# Designing an antibody Fv against a Nostoc pentapeptide repeat-containing protein

Target, a pentapeptide repeat-containing protein from an unclassified Nostoc: MDAEELLRRYAAGERDFTRVDLEGSNLSGSNLSGSNLSRAQLAWVNLGGADLTGADLTGNLMDNTLYCNTTLPDGAIIVEATYFD

Starting Fv, with heavy (HC) and light (LC) chains each numbered sequentially: VH: EVQLQESGPSLVKPSQTLSLTCSVTGDSITSKSWSWIRKFPGNKLEYMGYITRAGRSGYHPSLKSRISITRDTSKNQHYLQLSSVTTEDTATYYCANGRLDYWGEGTLVTVSA VL: DIVLTQSPATLSVTPGDSVSLSCRASQSVDIFLHWYQQKSHESPRLLIKYASKLESGIPSRFSGSGSGTDFTLSINSVETEDFGMYFCQQRNDMPLTFGGGTKLEIK

Every structure and binding outcome here is a model's prediction, and none comes from an assay.

## The acidic patch and the light-chain loops

Round 1. Can you estimate whether HC p.Arg53Lys + p.Arg56Tyr improves, impairs or maintains binding?

Prediction: It likely impairs binding. In CDR-H2, HC Arg53 forms a salt bridge with target Asp63, and HC Arg56 with target Asp21 and Glu23. The lysine keeps the backbone hydrogen bond but not the bridge, while the uncharged tyrosine rests against target Leu61. Weaker charge pairing is a plausible cause, though the swaps cannot be separated. The starting design remains the baseline.

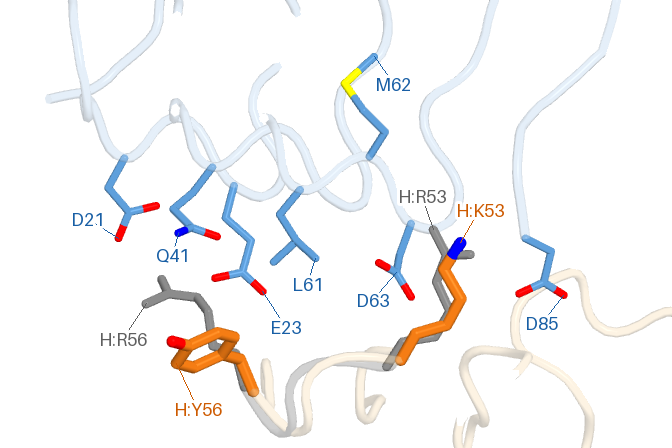
HC p.Arg53Lys + p.Arg56Tyr near target Asp21, Glu23 and Asp63, with old side chains gray, new ones orange and target residues blue. Throughout, dashed lines are the polar contacts of just the one model drawn; the text follows the consensus of the predictions, so the two can differ.

Round 2. If we introduced LC p.Asp93Thr, should we expect the binder to improve?

Prediction: No, expect a decline. Both side chains at this CDR-L3 position hydrogen-bond to target Asn26. Nearby, LC Arg91 trades a bond to the backbone of target Trp44 for one to target Tyr83. These contacts do not clearly explain the drop, and the aspartate stays.

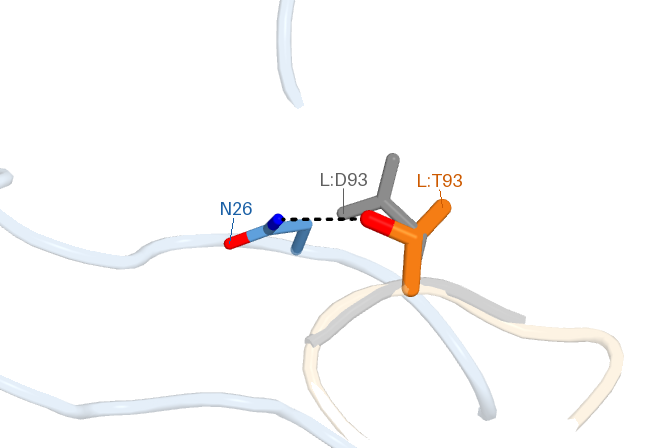
LC p.Asp93Thr beside target Asn26.

Round 3. Before I put LC p.Phe32Gly on the order sheet, does it hurt binding?

Prediction: Yes, binding is expected to suffer badly. The CDR-L1 phenylalanine lies against target Leu66 and Cys68, and with glycine the model cannot place the binder reliably. Removing the ring probably uncovers this hydrophobic patch and may loosen the loop. We keep the baseline.

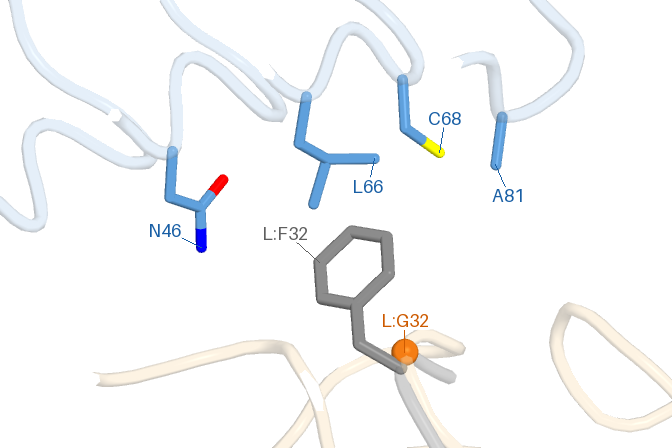
LC p.Phe32Gly with target Asn46, Leu66, Cys68 and Ala81.

Round 4. What's the binding outcome of HC p.Arg53Tyr + p.Arg56Asn?

Prediction: A large reduction, with no trustworthy model of the complex. Neither replacement carries the positive charge with which the arginines meet target Asp21, Glu23 and Asp63. This suggests that the acidic patch needs a basic partner, and both swaps are dropped.

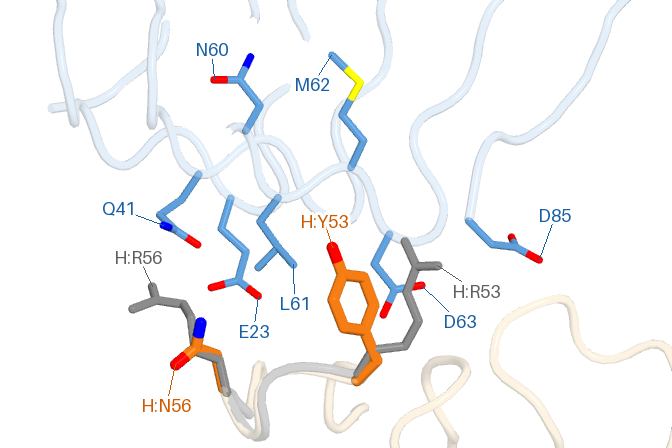
HC p.Arg53Tyr + p.Arg56Asn near target Glu23, Gln41, Asp63 and Asp85.

Round 5. Would you estimate that HC p.Arg53Thr + LC p.Phe32Tyr improves, impairs or maintains binding?

Prediction: It likely maintains binding. The threonine loses the salt bridge to target Asp63 and the contacts with target Asp85, but keeps the backbone hydrogen bond. The tyrosine covers target Leu66 and Cys68 as phenylalanine does, and HC Ser33 picks up target Trp44. With HC Arg56 in place, the charge at HC 53 appears dispensable in this pairing. The baseline is unchanged.

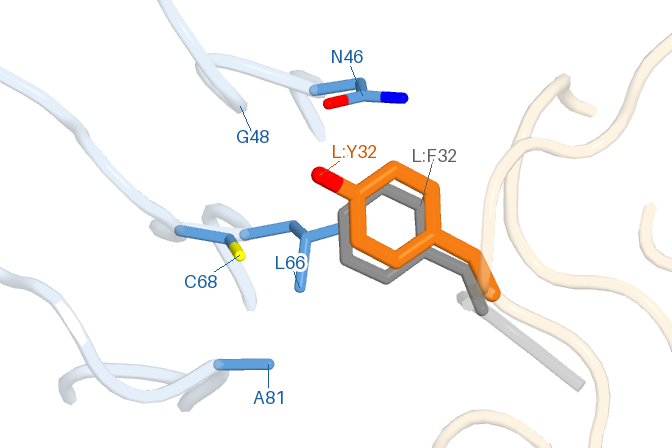
LC p.Phe32Tyr with target Asn46, Leu66 and Cys68.

## CDR-H3, CDR-L3 and their neighbours

Round 6. If we made HC p.Arg99His, should we expect a better binder?

Prediction: Yes, improvement is expected. In CDR-H3, the arginine lies against target Tyr83 and forms a salt bridge with target Asp85. Histidine keeps the Tyr83 contact and hydrogen-bonds to Asp85 instead. A compact, polar ring may fit beside the tyrosine better than a long, flexible chain. This becomes the baseline.

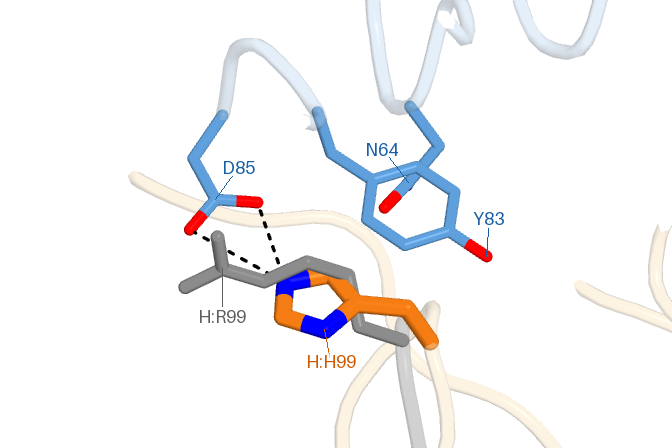
HC p.Arg99His with target Asn64, Tyr83 and Asp85.

Round 7. Before I order HC p.Ser57Tyr + LC p.Asn92Ala, does the pair hurt binding?

Prediction: Yes, modelled binding suffers. HC 57, in CDR-H2, only grazes target Glu23 with either side chain. In CDR-L3, alanine keeps the backbone hydrogen bonds to target Asn26 and Asn46 but loses the side-chain bond to Asn46. LC Arg91 also lets go of target Trp44. Either swap could be responsible, and neither is kept.

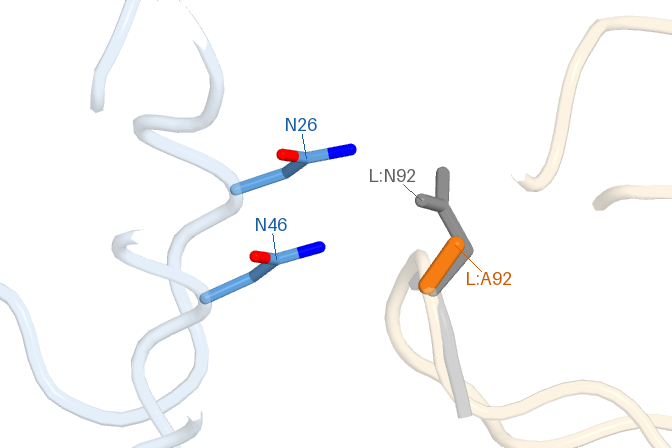
LC p.Asn92Ala beside target Asn26 and Asn46.

Round 8. What happens to binding with LC p.Asn92Phe?

Prediction: No meaningful shift. Phenylalanine also gives up the side-chain bond to target Asn46 and preserves the backbone bonds, but its ring reaches target Ser28. The added packing may offset the lost polar contact. The baseline keeps its asparagine.

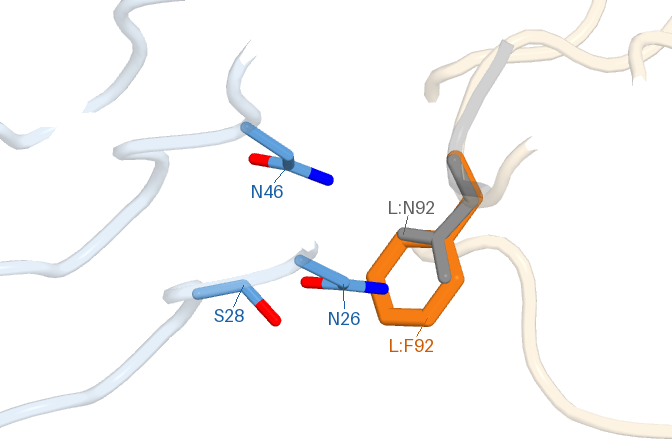
LC p.Asn92Phe with target Asn26, Ser28 and Asn46.

Round 9. Can you judge whether HC p.Gly98Val improves, impairs or maintains binding?

Prediction: It likely impairs binding severely. This CDR-H3 glycine has only slight contact with target Trp44 and Asn64. Valine presses against both, and HC Ser33 loses its hydrogen bond to Asn64. A branched side chain probably crowds the space or strains a backbone shape that glycine allows. Glycine stays.

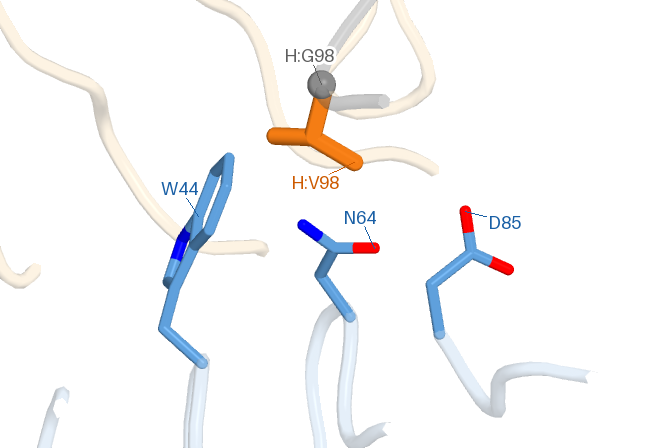
HC p.Gly98Val with target Trp44, Asn64 and Asp85.

Round 10. If we introduced HC p.Arg53Lys + LC p.Asn92Phe, should we expect improvement?

Prediction: Yes, improvement is expected. Lysine gives up the salt bridge to target Asp63, keeps the backbone bond there and hydrogen-bonds to the backbone of target Asp85. The phenylalanine lies across target Asn26 and Ser28, while HC His99 reaches target Leu66. Phenylalanine alone was neutral in round 8, so the lysine seems to contribute, either by itself or through the combination. Both swaps enter the baseline.

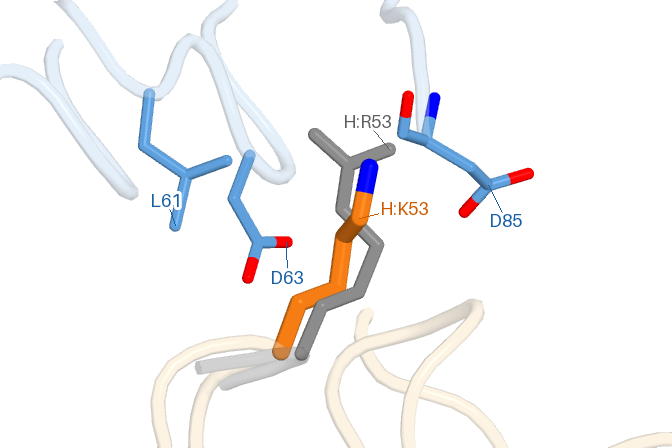
HC p.Arg53Lys with target Leu61, Asp63 and Asp85.

## Around target Trp44 and Asp85

Round 11. Before HC p.Ser35Arg + p.Gly98Leu goes on the order sheet, does it hurt binding?

Prediction: Yes, a steep loss is expected, and the model finds no dependable way to dock the pair. HC Ser35, in CDR-H1, and HC Gly98 both sit at the edge of target Trp44. Much larger residues probably leave too little room for its ring, though neither is tested alone here. The baseline stands.

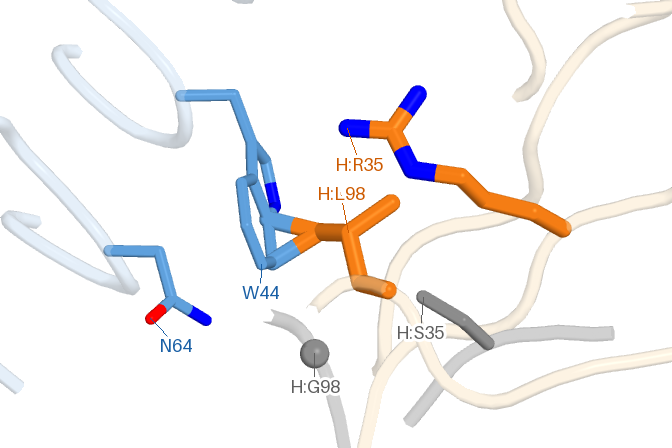
HC p.Ser35Arg + p.Gly98Leu around target Trp44 and Asn64.

Round 12. What's the binding outcome of LC p.Leu96Tyr?

Prediction: A reduction. The CDR-L3 leucine just brushes target Trp44, whereas tyrosine packs against it. Elsewhere, HC Lys32, HC His99 and HC Asp101 lose contacts with target Asp85, Leu66 and Tyr83, respectively. The larger ring may nudge the target away from the heavy chain, so leucine is retained.

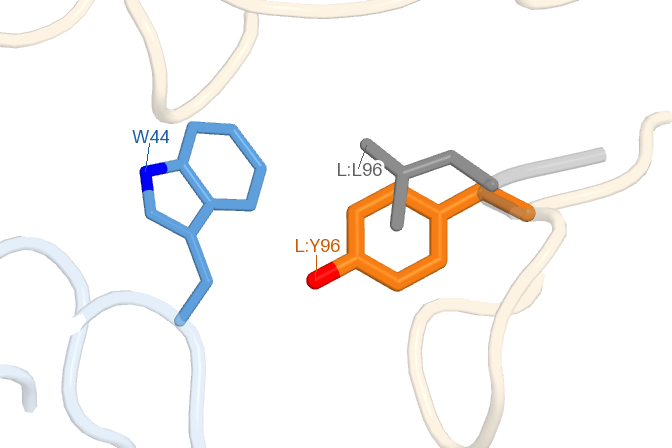
LC p.Leu96Tyr beside target Trp44.

Round 13. Would you estimate that HC p.Ser31Asn + p.Lys32Arg improves, impairs or maintains binding?

Prediction: It likely maintains binding. In CDR-H1, the serine's faint contact with target Asp85 disappears with asparagine. The lysine rests on Asp85, while arginine merely skims target Asp63. HC His99 gains a hydrogen bond to Asp85, which may compensate. This edge seems tolerant of similar residues, and the baseline is unchanged.

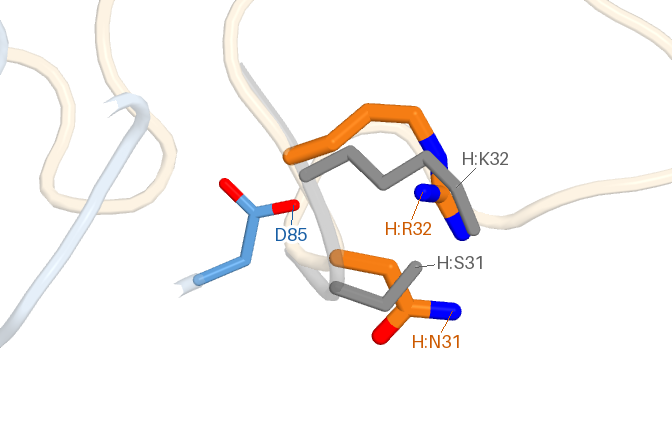
HC p.Ser31Asn + p.Lys32Arg near target Asp85.

Round 14. If we introduced HC p.Ser35Tyr, should we expect a better binder?

Prediction: No, expect a sharp decline. Where serine hardly reaches target Trp44, tyrosine packs against it and forms a hydrogen bond. However, HC Ser33 loses its bonds to target Trp44, Asp63 and Asn64. The bulky ring apparently gains its own contact by displacing a neighbour's polar network. Serine stays.

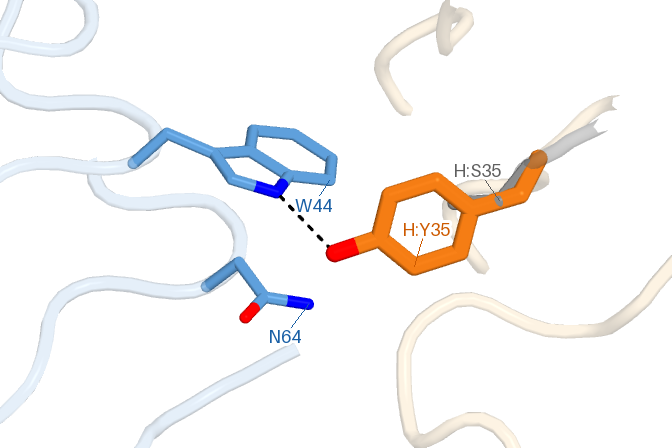
HC p.Ser35Tyr with target Trp44 and Asn64.

## The asparagine edge and the flanking loops

Round 15. Before I order LC p.Phe92Leu, does it hurt binding?

Prediction: Yes, modelled binding suffers greatly. Leucine keeps the backbone bond to target Asn46, but loses the one to target Asn26, along with the ring's packing on Asn26 and Ser28. A flat ring may suit this polar surface better than a branched aliphatic chain. Phenylalanine remains.

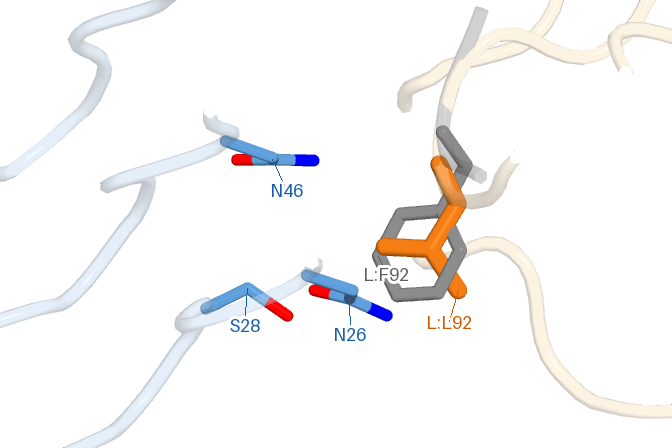
LC p.Phe92Leu with target Asn26, Ser28 and Asn46.

Round 16. What should HC p.Lys32Thr + p.Thr52Asp do to binding?

Prediction: A reduction is expected. The shorter threonine at HC 32 no longer packs against target Asp85. At HC 52 in CDR-H2, a lightly contacting threonine gives way to a negative charge near target Glu23 and Asp63. Repulsion is plausible, although the lost lysine may also matter. Neither swap is kept.

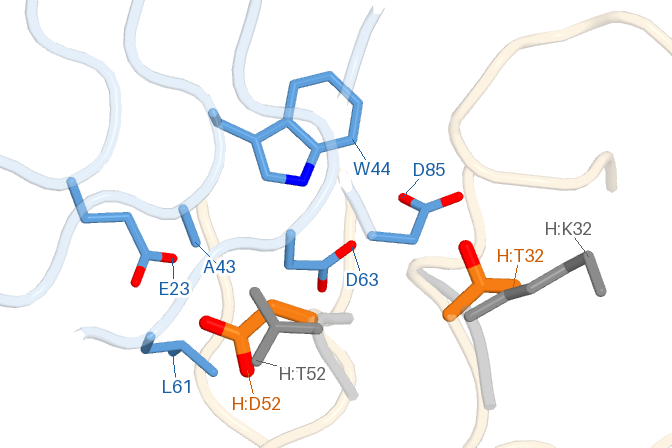
HC p.Lys32Thr + p.Thr52Asp near target Glu23, Asp63 and Asp85.

Round 17. Can you estimate whether LC p.Ile31Pro improves, impairs or maintains binding?

Prediction: It likely improves binding. Both residues touch target Cys68 from CDR-L1, so the local contacts do not explain the gain. Farther away, HC Asn97 gains a hydrogen bond to target Tyr83 and HC His99 meets target Trp44, while some other contacts lapse. Proline may stiffen the loop in a helpful shape. It joins the baseline.

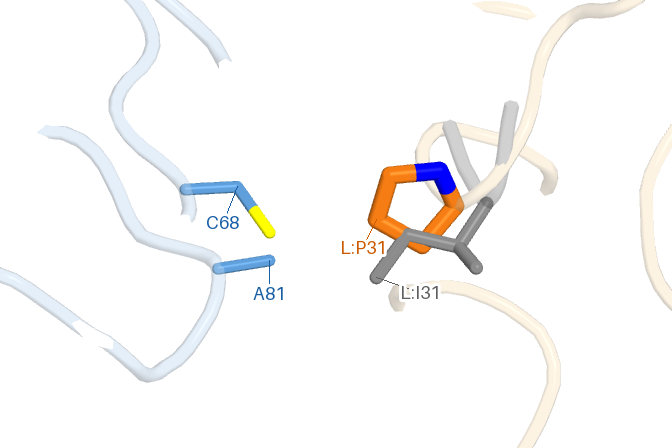
LC p.Ile31Pro with target Cys68 and Ala81.

Round 18. If we introduced HC p.Ser35Thr + LC p.Phe92Leu, should we expect improvement?

Prediction: No, expect a decline. Threonine adds packing on target Trp44. Leucine touches target Asn26 but again loses the backbone bond to it and the contact with target Ser28. Round 15 makes leucine the likelier cause, leaving the threonine's own effect unknown. The baseline stands.

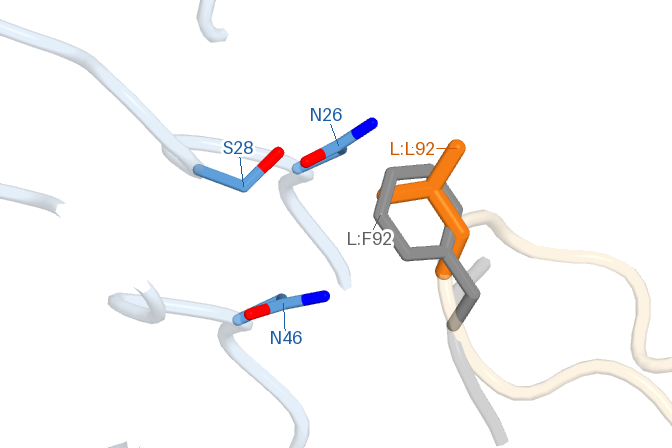
LC p.Phe92Leu beside target Asn26, Ser28 and Asn46.

## What the target wants from a binder

The best design comes from round 17 and carries HC p.Arg53Lys + p.Arg99His + LC p.Ile31Pro + p.Asn92Phe. Its interface is modelled with confidence, and it is predicted to bind far better than the starting Fv.

Final sequence: VH: EVQLQESGPSLVKPSQTLSLTCSVTGDSITSKSWSWIRKFPGNKLEYMGYITKAGRSGYHPSLKSRISITRDTSKNQHYLQLSSVTTEDTATYYCANGHLDYWGEGTLVTVSA VL: DIVLTQSPATLSVTPGDSVSLSCRASQSVDPFLHWYQQKSHESPRLLIKYASKLESGIPSRFSGSGSGTDFTLSINSVETEDFGMYFCQQRFDMPLTFGGGTKLEIK

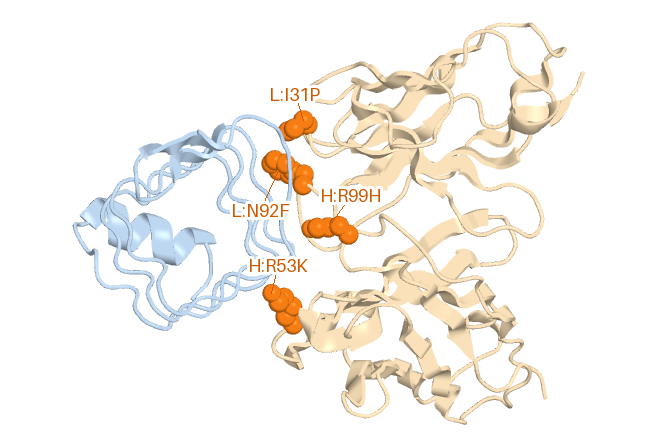
The whole final complex, with the target pale blue, the binder pale orange and side chains that differ from the start as orange spheres.

At the acidic patch, the predictions favor HC Arg56 paired with target Asp21 and Glu23, supported by HC Tyr50. HC 53 holds target Asp63 through its backbone, with lysine in the best combination.

Around target Trp44 and Asn64, they favor small residues at HC 35 and HC 98, leaving HC Ser33 free to hydrogen-bond while HC Tyr50, LC Met94 and LC Leu96 pack against the tryptophan. Target Tyr83 is met by a compact histidine at HC 99, with hydrogen bonds from HC Asn97 and HC Asp101.

On the light chain, they favor an aromatic ring at LC 32 over target Leu66 and Cys68, with proline at LC 31. Along target Asn26, Ser28 and Asn46, the preferred arrangement is phenylalanine at LC 92, its backbone bonds intact, beside aspartate at LC 93.

The predictions argue against glycine at LC 32, leucine at LC 92, and changes that make the heavy chain less positive near the acidic patch by replacing HC Arg56 or adding aspartate at HC 52, though those last changes were only tried in pairs. They also disfavor extra bulk at HC 35, HC 98 or LC 96, where a new contact with target Trp44 tends to come at the expense of others.